Substitutions in a minibinder against a Streptomyces FabZ family protein

The target was a 3-hydroxyacyl-ACP dehydratase FabZ family protein from an unclassified Streptomyces.

Target sequence: MLEHGEIRGRIPHAHPMLHVDRVLEMEPYDLIVTSKAITGSETCYARLGPGVGQPALRYPPSLLIESWGQGGALLWLERERTRGDAAGDAPVLAALRDITFHRGVHPGDTLRHTVRIDQYTASGVIMSGETRCEGNLVAEVGYALAVLRPSAGLV

Starting binder sequence: MRVDLEISSASDDSPNYEIEATATKDDDGKIEIKEIKATVPKSASPEEIQQAAYEALDKVADLLN

Modelled complex:
Amino acid sequence: MLEHGEIRGRIPHAHPMLHVDRVLEMEPYDLIVTSKAITGSETCYARLGPGVGQPALRYPPSLLIESWGQGGALLWLERERTRGDAAGDAPVLAALRDITFHRGVHPGDTLRHTVRIDQYTASGVIMSGETRCEGNLVAEVGYALAVLRPSAGLV
Amino acid sequence: MRVDLEISSASDDSPNYEIEATATKDDDGKIEIKEIKATVPKSASPEEIQQAAYEALDKVADLLN
């Protein structure tokens, strides 16, 4: 169990792009479970005026997947840290396959993300998992490939 | 609705990554497929590449919502 204050600095993401509130469970090298509360104060809602209905407040699919994927980054970089290889490389998404979106989520909902690392490769990880809200399936990710990119030499 | 997203390169010396987002919806046996294609320079930051991919994902999802 990690509270949000313990998550800060473990991955390169920071406010307003850090979309993990808690780590609920971690099986080292294999699985992480995280949570993200969706609030009315999210930056994705910044341009909405008064009087919008709930359809306009649906949390964007991209942010849902990003929040899920940041759990994977936490799990992966924890392995890299324990191996002594955390050399400032950044995880980059290379592919997502078989994403199924079952239902929308809105302010007041809390996401529970499960991320499994199915395989470590020479340059990356293959992951899968799902997102639930109040036990109901929100989304599934059948295949996610992430790779570490070396630091660029550009200034 | 089901979505696939891929970032690829046509060749090692290509200046851009290719982004392809595909959404599929089965509505009572009627299958709808939409696709968004985009490019992003390989010189872009990891954050910029990721943002371009996510914009394609949200756009293709909106086309089938």
């Amino acid at each position: 169990m990690l509270e949000h204050g313990e998550i800060r600095g473990r991955i390169p993401h920071a406010h307003p792009m850090l979309h993990v509130d808690r780590v609920l469970e971690m099986e080292p090298y294999d699985l992480i479970v995280t949570s993200k509360a969706i609030t009315g104060s999210e930056t994705c809602y910044a341009r909405l005026g008064p009087g919008v209905g709930q359809p306009a407040l649906r949390y964007p699919p991209s942010l849902l997947i990003e929040s899920w994927g940041q759990g994977g980054a936490l799990l992966w970089l924890e392995r890299e840290r324990t191996r002594g290889d955390a050399a400032g490389d950044a995880p980059v998404l290379a592919a997502l396959r078989d994403i199924t979106f079952h239902r929308g989520v809105h302010p007041g909902d809390t996401l529970r993300h499960t991320v499994r690392i199915d395989q470590y490769t020479a340059s990356g990880v293959i992951m899968s998992g799902e997102t639930r809200c109040e036990g109901n399936l929100v989304a599934e990710v059948g295949y996610a490939l992430a790779v570490l990119r070396p630091s660029a030499g550009l200034v | 609705m089901r979505v696939d997203l891929e970032i690829s390169s046509a060749s090692d010396d290509s200046p851009n990554y290719e982004i392809e987002a595909t959404a599929t919806k089965d509505d009572d046996g009627k299958i709808e497929i939409k696709e968004i294609k985009a490019t992003v320079p390989k010189s872009a930051s990891p954050e910029e590449i990721q943002q371009a991919a996510y914009e394609a994902l949200d756009k293709v999802a909106d086309l089938l919502n």

All structures and binding changes were computed by a model that judged predicted interfaces, and none was measured.

The first mutant was p.Arg2Met + p.Leu5Ile + p.Asp58Asn. In the binder's first strand, Arg2 formed a salt bridge with target Asp98 and Leu5 paired its backbone with target Leu96, while helix residue Asp58 hydrogen-bonded to target Ser62. Carrying these substitutions, the binder was predicted to be weaker than the parent sequence. It could not be placed reliably, leaving the cause open.

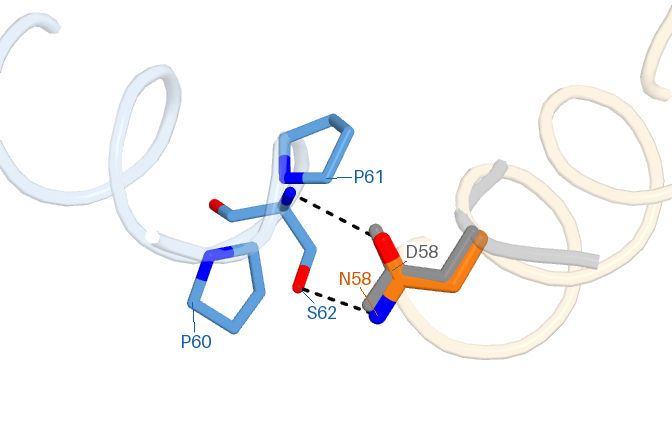
The p.Asp58Asn site, with the old side chain gray, the new one orange, and target Pro60, Pro61 and Ser62 blue. These views use one predicted model apiece and draw its polar contacts as dashes; the text goes by what most predictions agree on, which may be fewer bonds.

In p.Asp4Ile + p.Gln50Pro, binder Asp4 had hydrogen-bonded to the backbone of target Asp98, and Gln50 had grazed target Glu66, Val92 and Leu93. The variant showed far poorer predicted binding. No dependable complex emerged, though proline may have disrupted the helix.

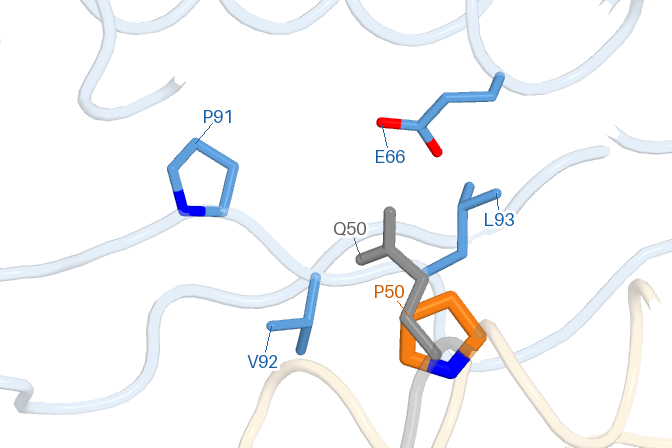
The p.Gln50Pro site with target Glu66, Val92 and Leu93.

The substitution p.Leu57Phe replaced a helix residue resting against target Pro61 and Ser62. Its predicted affinity came out ahead, and it became the parent sequence. Phe57 kept both contacts and also reached target Ile65, Leu96, Ile99 and Phe101. The larger ring probably filled a hydrophobic pocket that leucine could not span.

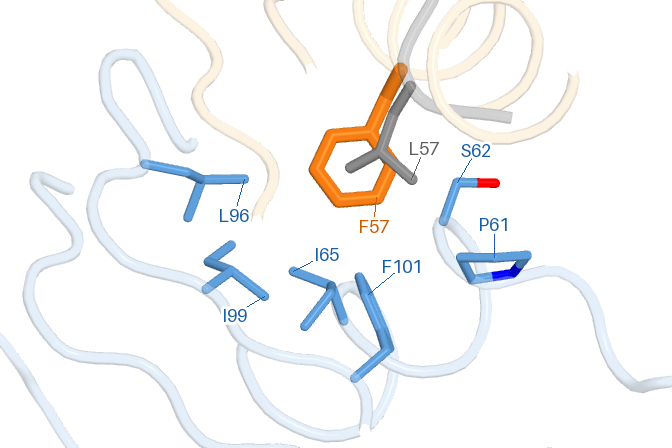
The p.Leu57Phe site with target Pro61, Ile65, Leu96, Ile99 and Phe101.

Next came p.Ala38Gly + p.Glu47Phe + p.Tyr54Asn. Binder Ala38 lay in the third strand without a lasting contact, Glu47 brushed target Met17, and Tyr54 leaned on target Ser62 and Glu66, hydrogen-bonding to the latter. With these changes, the binder was expected to be weaker than its parent. Phe47 reached target Pro12, His13 and Leu154, and Asn54 kept the hydrogen bond, but binder Ile7 and Tyr17 lost target Pro150. That loss, or a strand loosened by glycine, may have outweighed the gains.

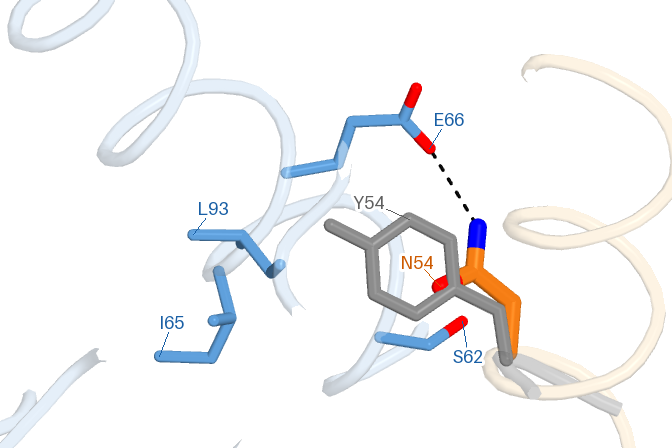
The p.Tyr54Asn site with target Ser62, Ile65, Glu66 and Leu93.

The mutant p.Pro46Ile + p.Asp58Tyr altered the helix at Pro46, which sat against target Asp89, and at Asp58, the partner of target Ser62. It showed much poorer computed binding. Its position was uncertain, but tyrosine plausibly failed to replace aspartate's hydrogen bonds.

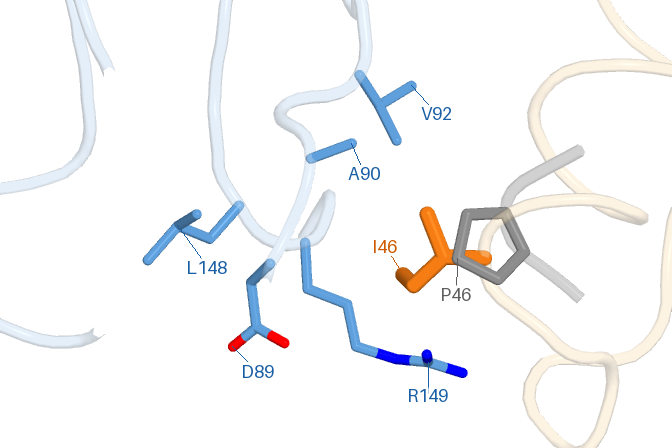
The p.Pro46Ile site with target Asp89, Ala90 and Arg149.

In p.Pro46Val + p.Gln50Phe, the same proline changed along with Gln50, which now lay against target Val92 and Leu93 and hydrogen-bonded to the Leu93 backbone. Modelled affinity fell far behind the parent's. No trustworthy structure resulted, although phenylalanine could not have supplied that side-chain bond.

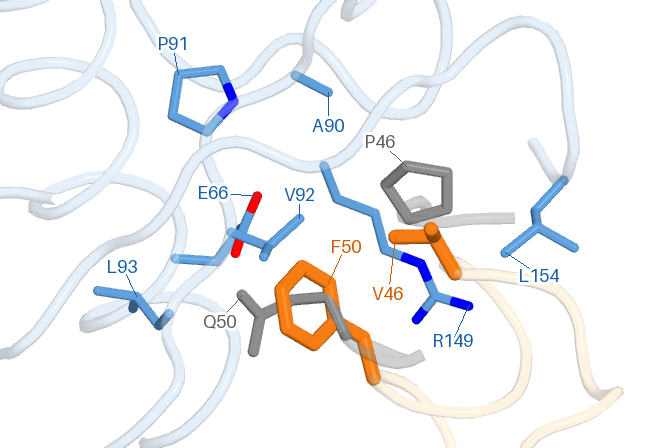
The p.Pro46Val + p.Gln50Phe sites with target Ala90, Val92 and Leu93.

The pair p.Leu5Gln + p.Thr22Val changed Leu5, which met target Leu96 through both backbone and side chain, and Thr22, a second-strand residue with no persistent contact. Carrying both, the binder was predicted to be stronger, and it became the parent sequence. Gln5 kept only the backbone bond, Val22 gained no contact, and binder Gln50 lost its packing. The contacts did not explain the gain, though valine's preference for strands may have steadied the fold.

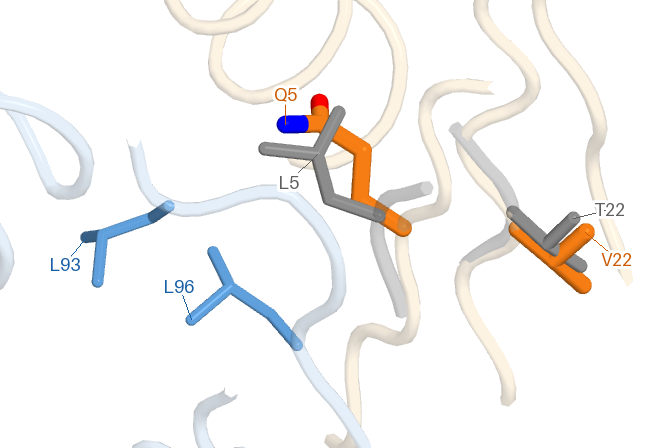
The p.Leu5Gln + p.Thr22Val mutant with target Leu93 and Leu96.

In p.Arg2Leu + p.Gln5Arg, binder Arg2 had rested on target Asp98, and Gln5 had paired with the backbone of target Leu96. The variant showed far poorer predicted binding. Without a reliable complex, neither substitution could be singled out.

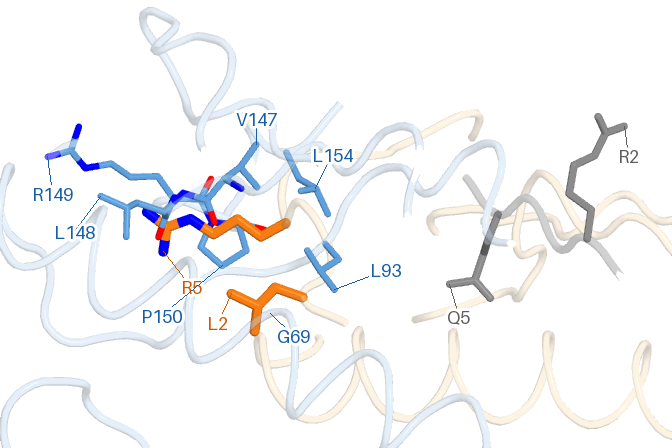
The p.Arg2Leu + p.Gln5Arg mutant, laid onto the parent's pose, with target Leu93, Arg149 and Pro150.

The substitution p.Ser43Thr altered a loop residue with no consistent target contact. Computed affinity came out about even, so the parent sequence stayed. Thr43 grazed target Ala152 and binder Tyr17 gained a hydrogen bond to target Arg149, apparently to little effect.

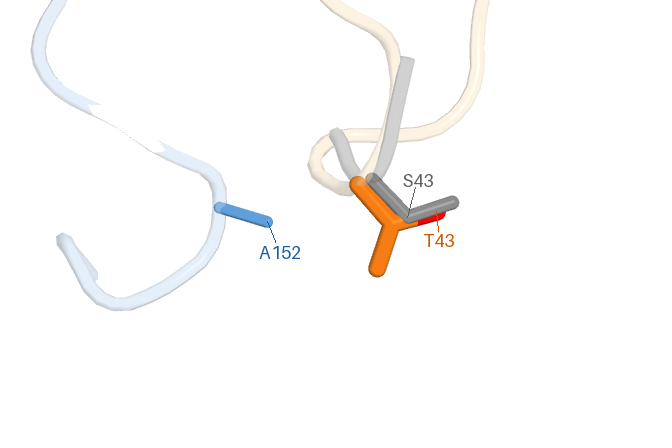
The p.Ser43Thr site with target Ala152.

The mutant p.Pro46Ala removed the proline lying against target Asp89. Carrying it, the binder was expected to be little different from the parent, which was retained. Ala46 only skimmed target Asp89, Ala90 and Val92, suggesting that the proline ring was dispensable.

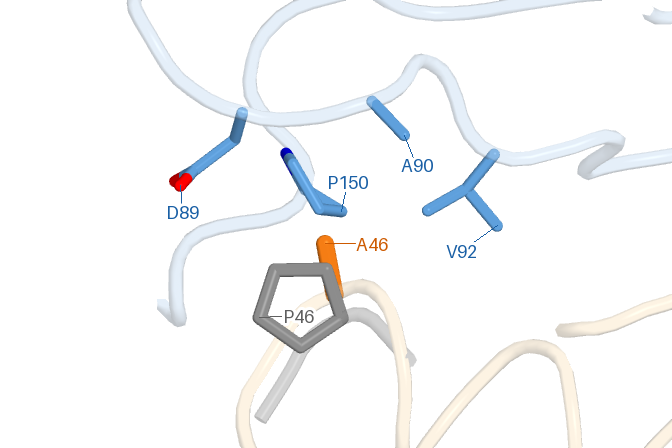
The p.Pro46Ala site with target Asp89, Ala90 and Val92.

Next was p.Met1Ile + p.Glu6Lys + p.Ile49Arg. Binder Met1 paired with the backbone of target Phe101, Glu6 lightly touched target Ala94, Ala95 and Arg97, and Ile49 brushed target Val92 and Pro150. The variant showed much poorer modelled binding. Its placement was unresolved, but lysine may have repelled Arg97, and arginine may have suited its nonpolar neighbors badly.

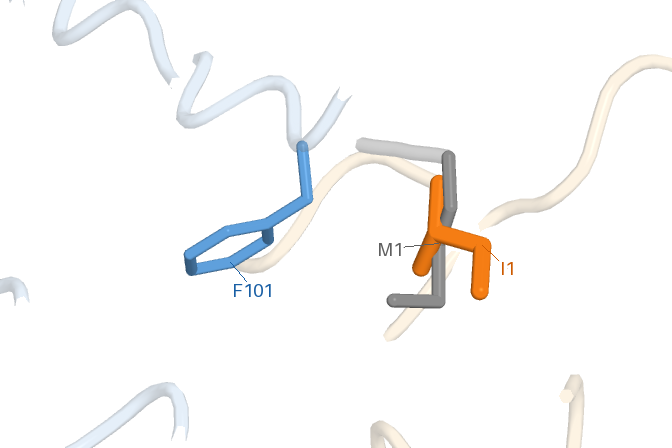
The p.Met1Ile site with target Phe101.

The substitution p.Asp58Leu removed the binder carboxylate that hydrogen-bonded to both the backbone and side chain of target Ser62. Predicted affinity came out far behind. Leu58 hardly reached Ser62, while binder Val3 lost its packing on target Phe101 and Phe57 lost target Leu96. Aspartate's hydrogen bonds probably anchored the helix, in keeping with the earlier mutants containing asparagine or tyrosine here.

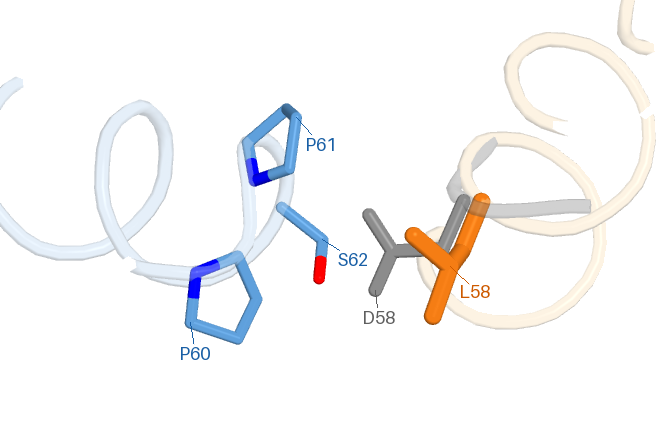
The p.Asp58Leu site with target Pro60, Pro61 and Ser62.

In p.Tyr17Lys + p.Pro46Ala, second-strand Tyr17 had hydrogen-bonded to the backbone of target Pro150, and Pro46 had touched target Asp89. With both changes, the binder was predicted to be far weaker. No credible arrangement was found, but alanine alone had been neutral, which pointed to Lys17 or the combination.

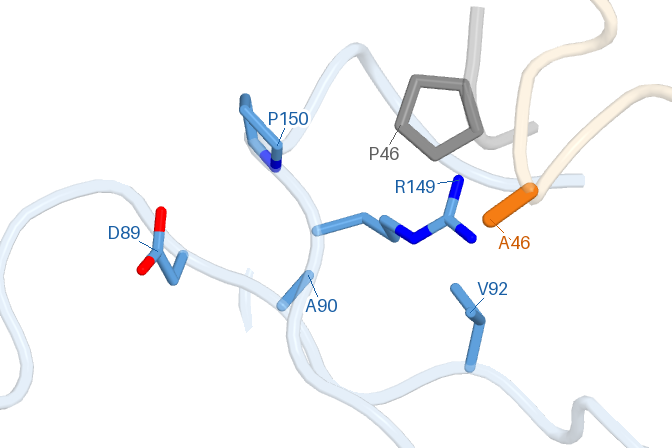
The p.Pro46Ala site with target Asp89, Ala90 and Pro150.

The mutant p.Arg2Val + p.Ile7Leu + p.Tyr54Glu changed the binder residues that contacted target Asp98, Ala94 and the Ser62 and Glu66 pair, respectively. It showed far poorer computed binding. The complex was poorly defined, though glutamate beside target Glu66 could have caused repulsion.

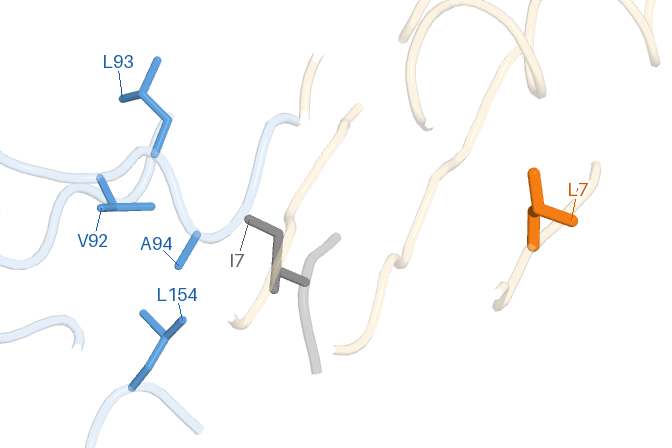
The p.Ile7Leu site, laid onto the parent's pose, with target Val92, Leu93 and Ala94.

In p.Pro46Ala + p.Glu47Phe + p.Tyr54Asn, binder Pro46 had touched target Asp89, Glu47 had lacked a stable contact, and Tyr54 had met target Ser62 and Glu66. Predicted affinity came out far ahead, making this the parent sequence. Ala46 settled against target Ala90 and Arg149 and formed a backbone hydrogen bond with target Pro150. Phe47 nestled among target Pro12, His13, Met17, Ala90 and Ser151, while Asn54 preserved the bond to Glu66. Binder Tyr17 switched from target Pro150 to Arg149, and binder Asp62 gained a salt bridge with target Arg58.

Alanine alone had been neutral, and the other two substitutions had fared worse alongside Gly38 in an earlier parent, so the gain probably depended on the combination. Unlike proline, alanine has a backbone NH to donate, which may have helped seat the helix with Phe47 against the target.

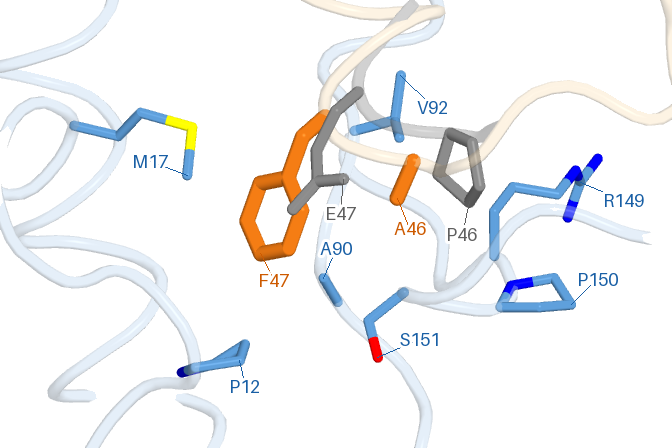
The p.Pro46Ala + p.Glu47Phe sites with target Pro12, Met17, Ala90, Arg149 and Pro150.

The mutant p.Ala46Pro + p.Asn54Phe + p.Ala61Val changed the binder residues bonded to target Pro150 and Glu66, plus a helix alanine that grazed target Pro61. Carrying these, the binder was expected to be far weaker. It sat differently, with Pro46 on target Gly153, Phe54 among target Met17, Ser62, Leu63 and Glu66, and Val61 on target Pro61 and Phe101. The new packing apparently could not offset the shift and the lost hydrogen bonds.

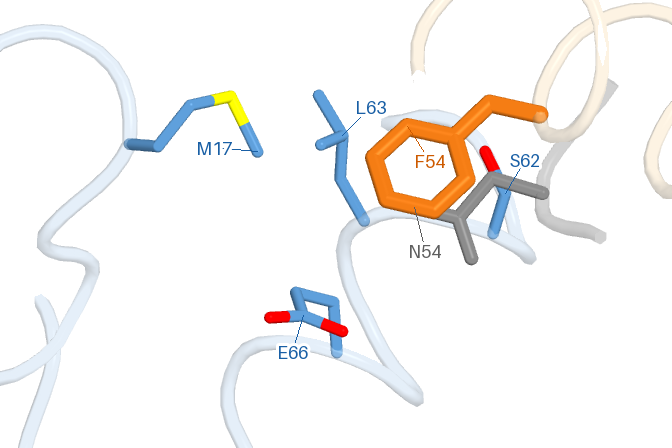
The p.Asn54Phe site with target Met17, Ser62, Leu63 and Glu66.

The substitution p.Ser43Thr returned, now that Ser43 lay against target Leu154 and shared a backbone hydrogen bond with it. The variant showed essentially unchanged predicted binding and was not kept. Thr43 made the same contacts, so its extra methyl group seemed to add nothing.

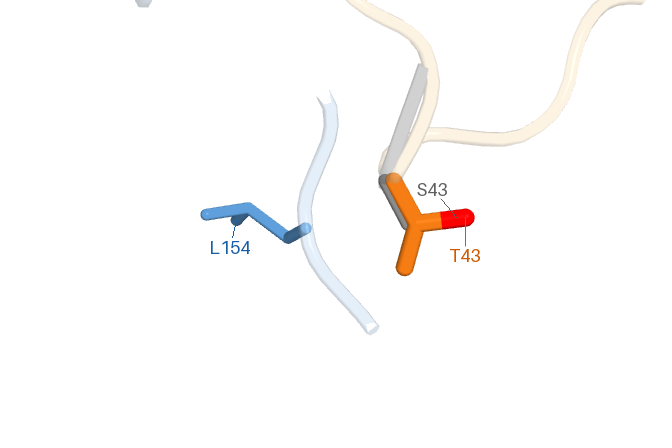
The p.Ser43Thr site with target Leu154.

In p.Val3Thr + p.Phe57Leu, binder Val3 had paired with target Ile99 and leaned on target Phe101, while Phe57 had filled the adjoining pocket. Computed affinity fell far behind the parent's. No reliable structure was obtained, but both changes reduced hydrophobic surface, and leucine had already been predicted to be the weaker choice at 57.

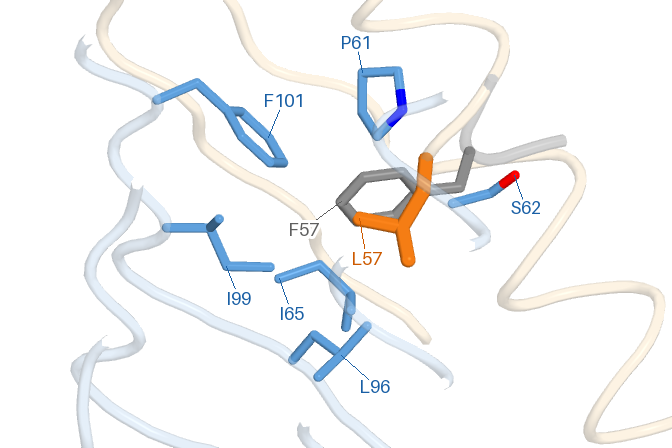
The p.Phe57Leu site with target Pro61, Ile65, Leu96 and Phe101.

The pair p.Val3Ile + p.Phe47Gln altered the same valine and the binder ring lying by target Pro12, His13, Met17, Ala90 and Ser151. Carrying both, the binder was predicted to be weaker. Ile3 kept valine's contacts, but Gln47 held only Met17, and binder Ala46 lost target Arg149 and Pro150. Despite some new packing elsewhere, losing the ring was the likelier cause.

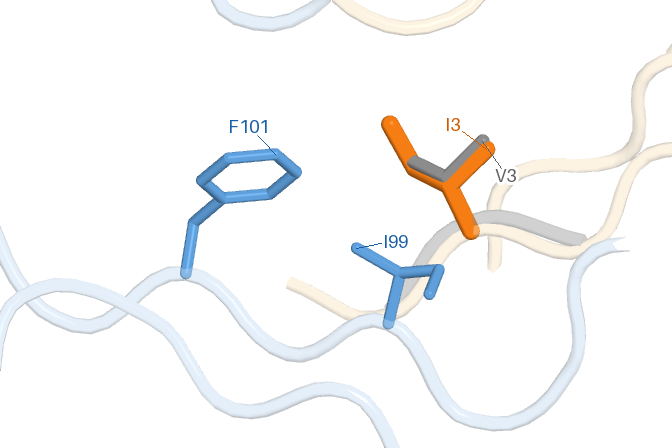
The p.Val3Ile site with target Ile99 and Phe101.

The best design carried p.Leu5Gln + p.Thr22Val + p.Pro46Ala + p.Glu47Phe + p.Tyr54Asn + p.Leu57Phe. It was predicted to bind far better than the starting binder, with a confidently modelled interface.

Best binder sequence: MRVDQEISSASDDSPNYEIEAVATKDDDGKIEIKEIKATVPKSASAFEIQQAANEAFDKVADLLN

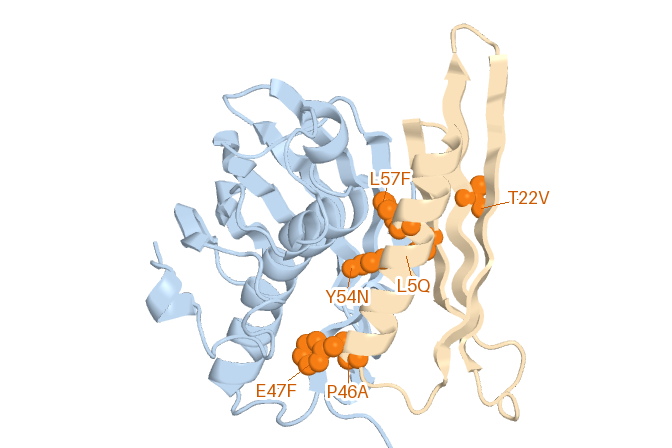
The final complex, with the target pale blue, the binder pale orange and the substituted side chains as orange spheres.

The predictions favored a binder that paired a strand with the target, using the backbone at positions 1, 3, 5 and 7 to meet target Phe101, Ile99, Leu96 and Ala94. Along the binder's helix, they favored Phe57 in the hydrophobic pocket and Asp58 hydrogen-bonded to target Ser62, the two choices supported by single substitutions. As a group, they also favored small Ala46 with its free backbone NH, aromatic Phe47 near target Pro12, His13 and Met17, and polar Asn54 beside target Glu66. Binder Tyr17, Gln50 and Asp62 supplied further polar contacts, and position 43 accepted serine or threonine.

The clearest things to avoid were leucine at 57 and the loss of aspartate at 58. Proline within the helix, glutamate facing target Glu66, lysine at binder positions 6 or 17 and replacement of binder Arg2 also accompanied weaker predicted binding, though always with other substitutions.